Interviewer: The target is a MerR family transcriptional regulator from an Anaerolineae bacterium, perhaps only one domain of it: MYTIGQVGELAQLSRSTLLYYDRIGLLSPSDKSPAGYRLYSEADLARLERIRTYRAAGLSLERIGVLLEADDADHLTQALEARLIALNQEIQQLREQQRLVLDLLGQAPYFIQGRVLDKSSWTALLREAGLDDAALHR
The starting binder is an antibody Fv, with a heavy chain (HC) and a light chain (LC): VH: QVQLVQSGAEVKKPGSSVKVSCKASGYNFTGRDINWVRQAPGQGLEWMGWIDAGEDVTYYNPKFKGRVTITADKSTSTAYMELSSLRSEDTAVYYCARDDNDSVLAYWGQGTTVTVSS VL: DIVMTQSPDSLAVSLGERATINCRSSQSFQDSDDRNYMEWYQQKPGQPPKLLIYKVSTRASGVPDRFSGSGSGTDFTLTISSLQAEDVAVYYCFHQYDGMGTFGGGTKVEIK

Co-folded model of the target and the binder:
Amino acid sequence: MYTIGQVGELAQLSRSTLLYYDRIGLLSPSDKSPAGYRLYSEADLARLERIRTYRAAGLSLERIGVLLEADDADHLTQALEARLIALNQEIQQLREQQRLVLDLLGQAPYFIQGRVLDKSSWTALLREAGLDDAALHR
Amino acid sequence: QVQLVQSGAEVKKPGSSVKVSCKASGYNFTGRDINWVRQAPGQGLEWMGWIDAGEDVTYYNPKFKGRVTITADKSTSTAYMELSSLRSEDTAVYYCARDDNDSVLAYWGQGTTVTVSS
Amino acid sequence: DIVMTQSPDSLAVSLGERATINCRSSQSFQDSDDRNYMEWYQQKPGQPPKLLIYKVSTRASGVPDRFSGSGSGTDFTLTISSLQAEDVAVYYCFHQYDGMGTFGGGTKVEIK
Repeated sequence: MYTIGQVGELAQLSRSTLLYYDRIGLLSPSDKSPAGYRLYSEADLARLERIRTYRAAGLSLERIGVLLEADDADHLTQALEARLIALNQEIQQLREQQRLVLDLLGQAPYFIQGRVLDKSSWTALLREAGLDDAALHR
Repeated sequence: QVQLVQSGAEVKKPGSSVKVSCKASGYNFTGRDINWVRQAPGQGLEWMGWIDAGEDVTYYNPKFKGRVTITADKSTSTAYMELSSLRSEDTAVYYCARDDNDSVLAYWGQGTTVTVSS
Repeated sequence: DIVMTQSPDSLAVSLGERATINCRSSQSFQDSDDRNYMEWYQQKPGQPPKLLIYKVSTRASGVPDRFSGSGSGTDFTLTISSLQAEDVAVYYCFHQYDGMGTFGGGTKVEIK
């Protein structure tokens, strides 16, 4: 069994977050000490690690609560597939923003305060960010 | 040597918004709360809310719900508090403060004066 | 929700004498974790607040022995056993319950 402070240290979570998770029913301690302190079991820590994993994947706390209550592989699969589709869309949007910035940098020597980075320096940085050579040479 | 450095003083008109920054250094920004507290001239302290920057979890004092937004940028170790629909009674010094797992407001920023003038 | 009521609003105490500040919560807390997050803050003019006491009775680093905290249930006390000139300040109790923070109204301590 773990105290709230011990869980916070192990999981790198604030005490306020753990109190809030208890308040909304997302993660409640399995027991209390004789003195009335919250005690978390190994199963509670496992549930917390699931919550943190789903948060790292970008799921909202509300959706995580529904998934954990349902304990249903079909609901989990559907939620993860929807998240993957959303991530692919975000990646596409970010790639288009990168292309726009590259285009603007091609125009920038005339309009930005007289400071100009040479094309090779920006090209190197953008290749490190994952742009292909065709995009960089436009 | 935990340090919280806030943005400078602001003068705003009623109905506008203000966004105060709080740059943290000297500790791991994730895993700690940043709380926001305000103090109107000659008045007591008023807790506004917190953010756990690592989990991107926020909680707001219901008094401010709908007008306050607390955010964090992990890449710059900076928390932000934005208060919208400003009124003259929002004139105050706004503080950020960090928890210490055993205490809620262990370290304080220098404060940011926001003046809302009609 | 929870109201933290401090008394007195102001207090004048002679140097070297005892100052006592009370803080009462509007409800009794169910969990010992919640009760143990009772804190006291000192604020001098033109300065941010400073943590004095946390977990009801634990002094923060660098806080002199003359500061002590006590209490349970709904009633909590900050005591300055021998008031010094540098203790002139406003003192606030603070509590966090279910993630929500609440300050008391403050107590101004002055030299008599």
What does the binding site look like?

Designer: It is rich in positive charge. Target R15, R23, K32, R38, R52 and R55 all lie there, among nonpolar and aromatic residues such as L13, L19, Y20, Y37 and L61. HC mostly covers the stretch from L13 to R23, plus R52 and R55; LC reaches R15 and the strand residues K32 to R38. Binder numbering is sequential along each chain. Every structure here, and every gain, loss or tie, is a computational estimate, not a measurement.

Interviewer: Start with HC CDR-H1. Give me a call on R32->Y: keep, cut, or indifferent?

Designer: R32 makes only glancing contact with target E9. Indifferent; predicted binding is flat. Y32 grazes target S14 instead, and two LC contacts, N36 packing on Y37 and Q96 hydrogen bonding to R15, drop out of the model. Neither side chain engages the target much, which may be why little changes. R32 stays.

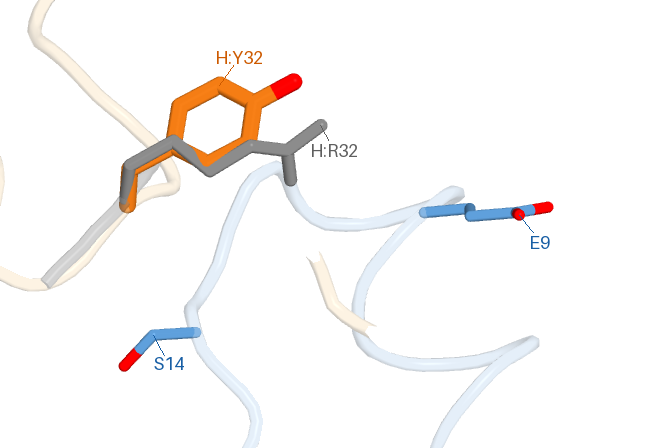
HC R32->Y beside target E9 and S14, with the old side chain in gray, the new one in orange and target residues in blue. In every panel, a dashed line is a polar contact in that particular model; some don't hold up in repeat predictions, and the text doesn't count them.

Interviewer: Next, CDR-H2. Would HC E55->L make the binder better?

Designer: E55 packs against target L13, forms a salt bridge with target R52, and uses its backbone to hydrogen bond to target R55. Probably not; the mutant is predicted to bind worse. Its modelled pose is too uncertain to read new contacts from. Leucine could suit L13, but it has no charge to offer R52, and that is the likely cost. E55 stays.

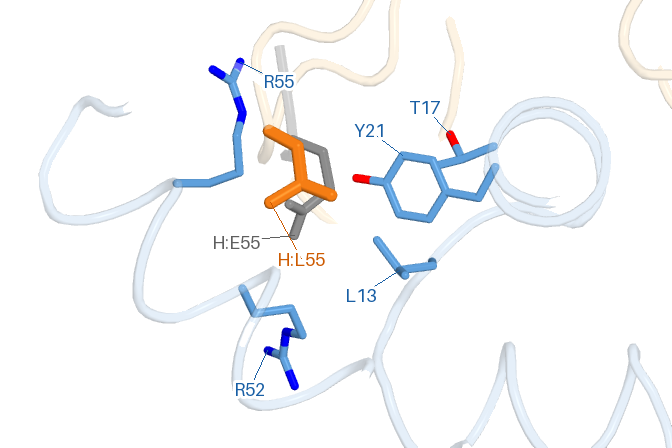
HC E55->L, with target L13, T17, Y21, R52 and R55 drawn.

Interviewer: Over to CDR-L1. Is the LC D31->K variant a weaker or stronger partner for the target?

Designer: D31 forms salt bridges with target K32 and R38 and also packs on R38. Apparently neither, by the prediction. K31 has no lasting contact with the target. The lost salt bridges look as though they contributed little overall, perhaps because other acidic residues sit nearby. D31 stays.

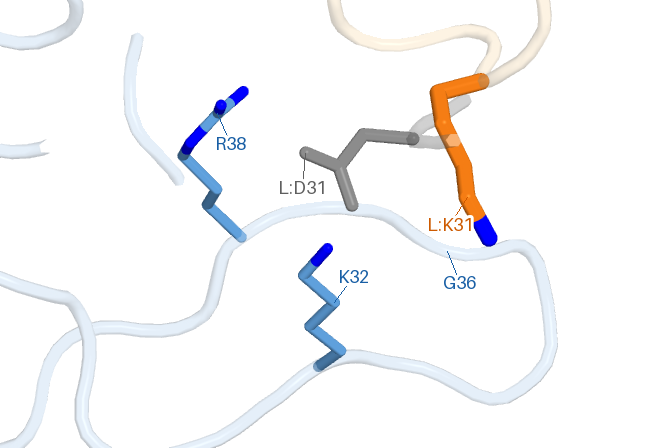
LC D31->K near target K32, G36 and R38.

Interviewer: Two positions along, would the LC D33->P variant bind the target weaker than the current lead, or stronger?

Designer: D33 does a lot. Its side chain forms a salt bridge with target R38 and hydrogen bonds to that residue's backbone; it also packs on target Y37, and its own backbone hydrogen bonds to target R15. Weaker, most likely. The model gives no dependable placement for the mutant, so its contacts stay unknown. Proline cannot supply the negative charge that faces R38, a plausible reason for the loss. D33 stays.

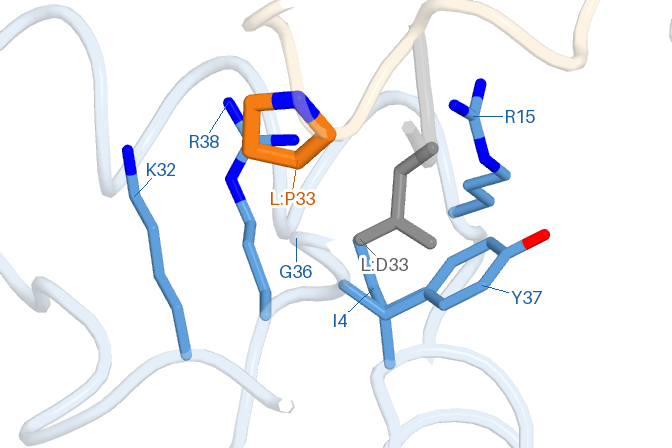
LC D33->P laid onto the earlier design's pose, with target I4, R15, K32, G36, Y37 and R38.

Interviewer: Asparagine is much closer in shape. In terms of binding, is the LC D33->N variant an improvement or a regression over the current lead?

Designer: The same contacts are at stake: target R15, Y37 and R38. A regression, by the prediction. Again the pose is unreliable. Asparagine keeps the size and polarity but drops the charge, so the charge itself probably matters. The aspartate is kept.

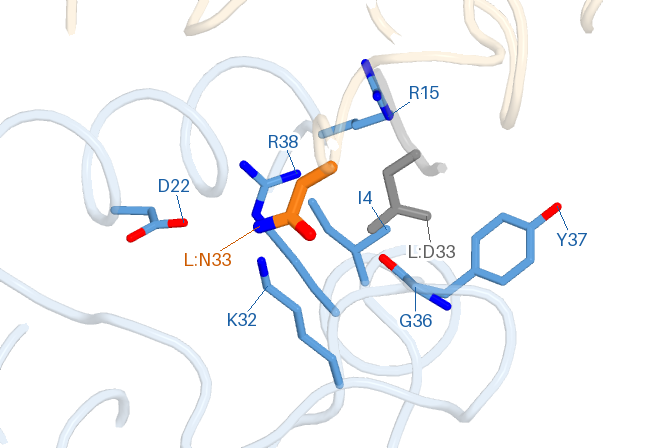
LC D33->N laid onto the earlier design's pose, with target I4, R15, D22, K32, G36, Y37 and R38.

Interviewer: Back to CDR-H2. Evaluate how HC D52->K affects this binder compared with the current lead.

Designer: D52 hydrogen bonds to target T17 and to both the side chain and backbone of target S14. The mutant probably underperforms the current lead. No trustworthy pose emerges, so the contacts don't explain why. Lysine is longer and reverses the charge, and either could be the problem. D52 stays.

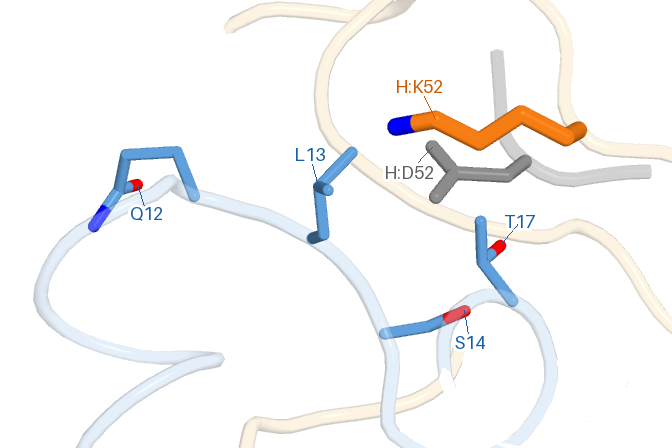
HC D52->K, with target Q12, L13, S14 and T17 drawn.

Interviewer: Then remove the side chain altogether. Give me a call on HC D52->G: keep, cut, or indifferent?

Designer: That gives up the side-chain hydrogen bonds to target S14 and T17. Indifferent; binding is predicted to be flat. G52 just brushes T17, and LC Q96 loses its hydrogen bond to target R15. Since glycine is tolerated, the trouble with lysine probably comes from what it adds, not from the missing aspartate. D52 remains in the current lead.

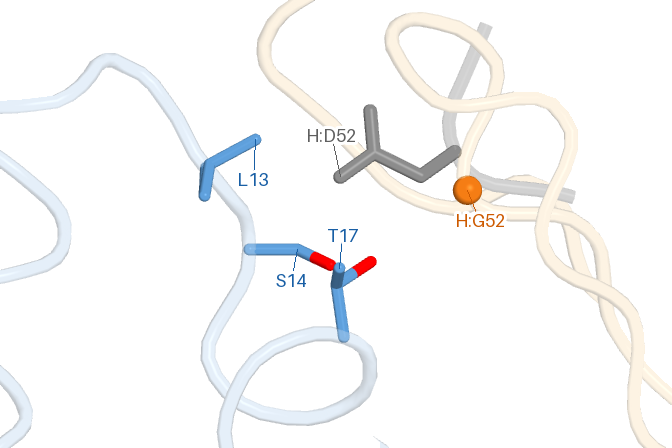
HC D52->G beside target L13, S14 and T17.

Interviewer: HC V57 is also in CDR-H2. Would V57->Y make the binder better?

Designer: V57 packs on target Y20, a small nonpolar side chain against an aromatic ring. Probably not; the mutant looks worse in the prediction. Its pose cannot be trusted, so there are no new contacts to report. Tyrosine is much larger, and the space near Y20 may not accommodate it. V57 stays.

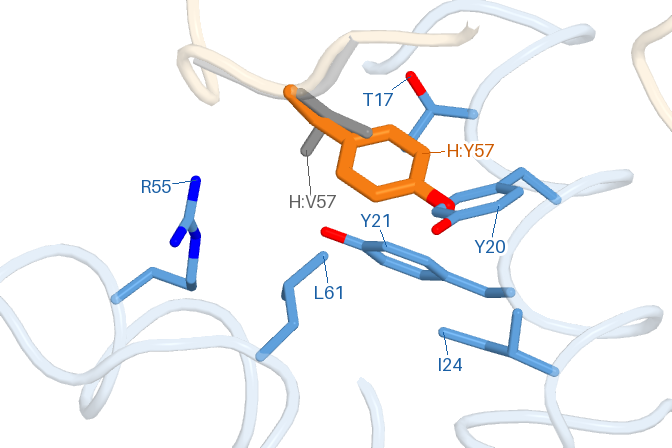
HC V57->Y laid onto the earlier design's pose, with target T17, Y20, Y21, I24, R55 and L61.

Interviewer: In CDR-H1, is the HC G31->Y variant a weaker or stronger partner for the target?

Designer: G31 has no side chain and only skims target Q12, L13 and S14. Stronger, it appears from the prediction. Y31 packs on Q12, and LC D33 gains a salt bridge with target R15. In exchange, HC D33 loses a hydrogen bond to S16 and HC D52 loses its hydrogen bonds to S14. The likely benefit is the surface a large aromatic side chain adds where glycine had none. Y31 is carried forward, and this mutant is the current lead.

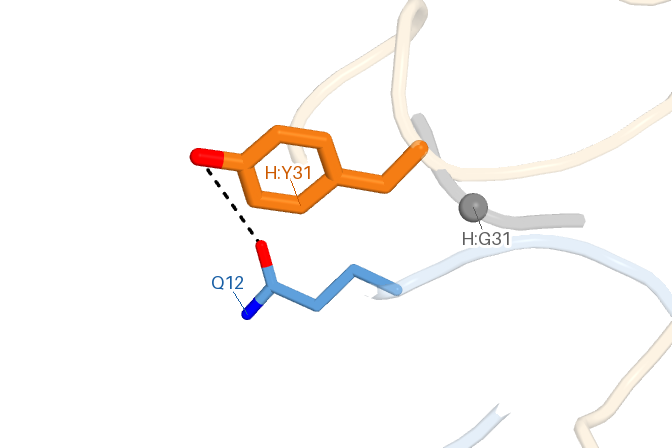
HC G31->Y beside target Q12.

Interviewer: With Y31 in place, would the HC V57->M variant bind the target weaker than the current lead, or stronger?

Designer: V57 now packs on both target Y20 and Y21. Weaker, most likely, and by a large predicted margin. The modelled pose is unreliable here too. Methionine is nonpolar like valine, so polarity is not the obvious fault; its longer side chain may fit poorly. Size cannot be the whole story, though, because the bulkier tyrosine was predicted to do less damage. V57 stays.

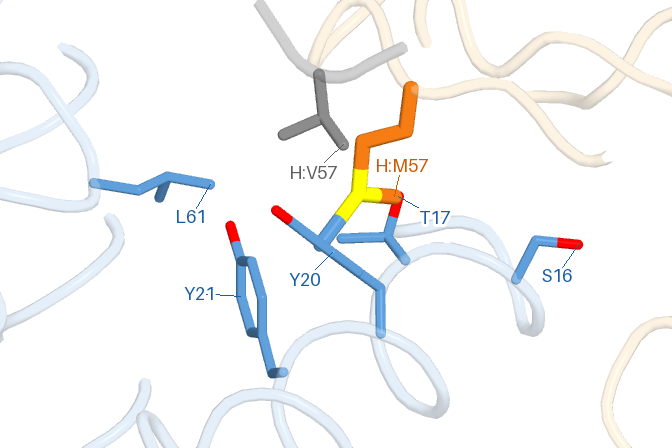
HC V57->M, with target S16, T17, Y20, Y21 and L61 drawn.

Interviewer: In CDR-L1, is the LC Y37->F variant an improvement or a regression over the current lead?

Designer: Y37 packs on target R15. An improvement, by the prediction. F37 still packs on R15 and also reaches target L19. Elsewhere, HC V57 now touches L61, LC D33 packs on R38, and LC E39 forms a salt bridge with R15, while LC D33 and D34 lose theirs to R15. Removing the hydroxyl leaves a less polar ring, which probably suits L19. F37 joins Y31 in the current lead.

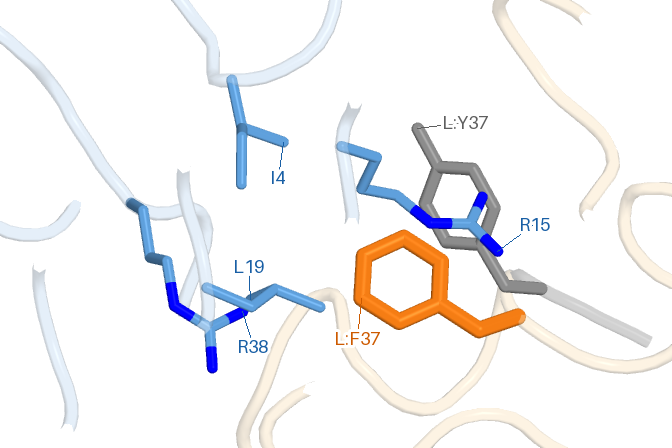
LC Y37->F, with target I4, R15, L19 and R38.

Interviewer: Now CDR-L3. Evaluate how LC D98->Y affects this binder compared with the current lead.

Designer: D98 packs on target R23 and forms a salt bridge with it. The mutant probably outperforms the current lead. Y98 packs on target D22 and R23, hydrogen bonds to R38, and makes a backbone hydrogen bond to R23. LC Y97 adds a backbone hydrogen bond to R23, and HC E55 now packs on R52, although HC Y31 no longer packs on Q12. A broad ring that can also hydrogen bond seems to make up for the lost charge. Y98 is carried forward with Y31 and F37.

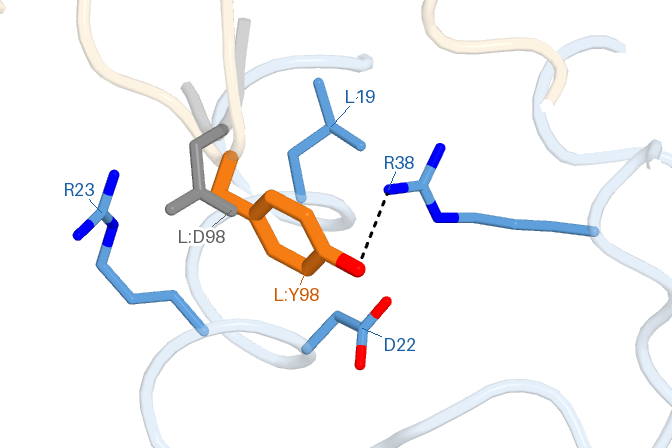
LC D98->Y beside target L19, D22, R23 and R38.

Interviewer: Give me a call on LC D34->N: keep, cut, or indifferent?

Designer: D34, in CDR-L1, forms a salt bridge with target R38. Cut; binding is predicted to be far worse. N34 makes only slight contact with target L19 and R38. LC D31 picks up a salt bridge with R38, yet that does not rescue the mutant. Size hardly changes, so the missing negative charge is the likely cause. D34 stays.

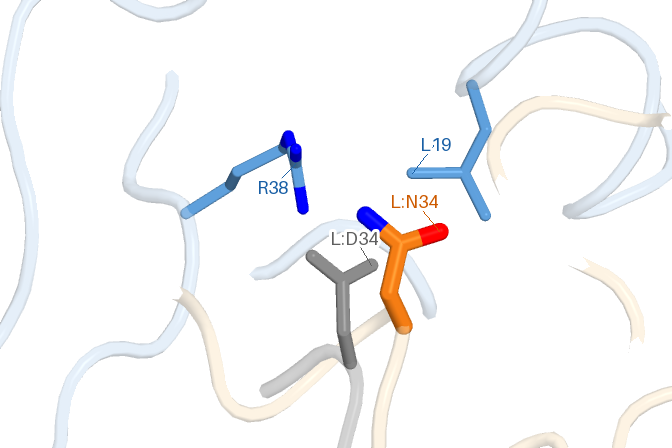
LC D34->N near target L19 and R38.

Interviewer: Return to its neighbor in the current lead. Would LC D33->K make the binder better?

Designer: D33 still forms its salt bridge with target R38 and hydrogen bonds to that residue's backbone. It also packs on Y37 and R38 and pairs backbone to backbone with G36. Probably not; the mutant looks worse in the prediction. K33 does find a salt bridge with target D22, but it also places positive charge close to R38. That repulsion probably outweighs the new attraction. D33 stays.

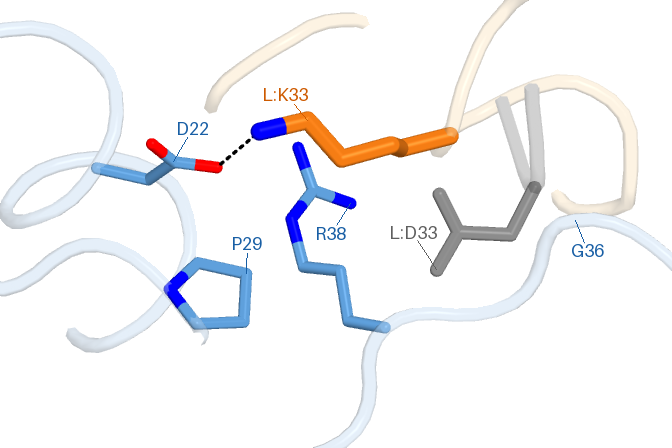
LC D33->K, the old binder laid onto the new pose, with target D22, P29, G36 and R38.

Interviewer: And an uncharged, nonpolar choice? Is the LC D33->V variant a weaker or stronger partner for the target?

Designer: The contacts at risk are the same ones with G36, Y37 and R38. Weaker, it appears from the prediction. V33 packs on target K32 and R38 and keeps a backbone hydrogen bond to R38, but the salt bridge is gone. Packing alone probably cannot replace a negative charge here. D33 stays.

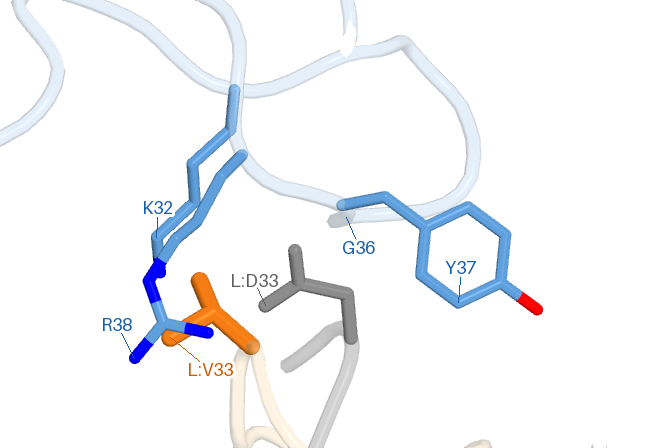
LC D33->V, the old binder laid onto the new pose, with target K32, G36, Y37 and R38.

Interviewer: In CDR-L3, would the LC Y97->W variant bind the target weaker than the current lead, or stronger?

Designer: Y97 contacts target R23 through a backbone hydrogen bond. Probably neither; the two are predicted to be roughly equal. W97 keeps that bond, while LC D31 and R35 lose hydrogen bonds to K32 and A35. Because the main contact comes from the backbone, swapping the side chain may matter little. Y97 stays.

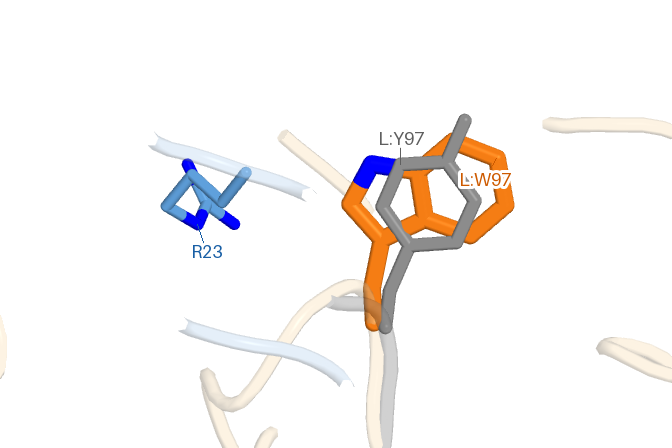
LC Y97->W beside target R23.

Interviewer: So where does the design end up?

Designer: The overall best carries HC G31->Y, LC Y37->F and LC D98->Y, and is predicted to bind far more strongly than the start: VH: QVQLVQSGAEVKKPGSSVKVSCKASGYNFTYRDINWVRQAPGQGLEWMGWIDAGEDVTYYNPKFKGRVTITADKSTSTAYMELSSLRSEDTAVYYCARDDNDSVLAYWGQGTTVTVSS VL: DIVMTQSPDSLAVSLGERATINCRSSQSFQDSDDRNFMEWYQQKPGQPPKLLIYKVSTRASGVPDRFSGSGSGTDFTLTISSLQAEDVAVYYCFHQYYGMGTFGGGTKVEIK

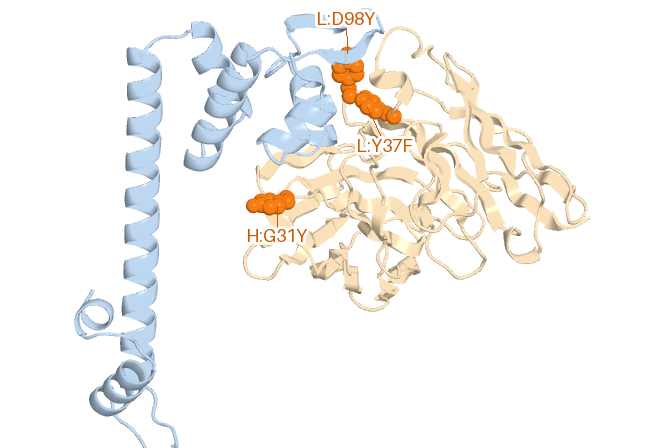
The whole final complex, with the target in pale blue, the binder in pale orange, and the side chains that differ from the start as orange spheres.

Interviewer: What does this target want from a binder?

Designer: Above all, the predictions favor negative charge facing its arginines. Keep aspartate at LC 33 and LC 34, opposite target R38: all four replacements at 33 look worse, and even asparagine at 34 looks far worse. Glutamate at HC 55, opposite R52, also looks worth keeping, though only leucine was tried there.

More acid is not always better. At LC 98, tyrosine is favored over aspartate beside D22, R23 and R38. At LC 37, phenylalanine is favored against R15 and L19. At HC 31, tyrosine is favored over glycine, but its packing on Q12 comes and goes between models, so the reason is less certain.

Keep HC 57 as valine against Y20, Y21 and L61; both larger side chains tried there look harmful. HC 52 tolerates glycine but not lysine. HC 32, LC 31 and LC 97 each accept the one change tried, so they look like poor places to seek large gains.

HC W50 and Y59, around Y20, and LC Q96, near R15, S16 and L19, also make contacts in the final model. None was mutated, so their importance remains a guess.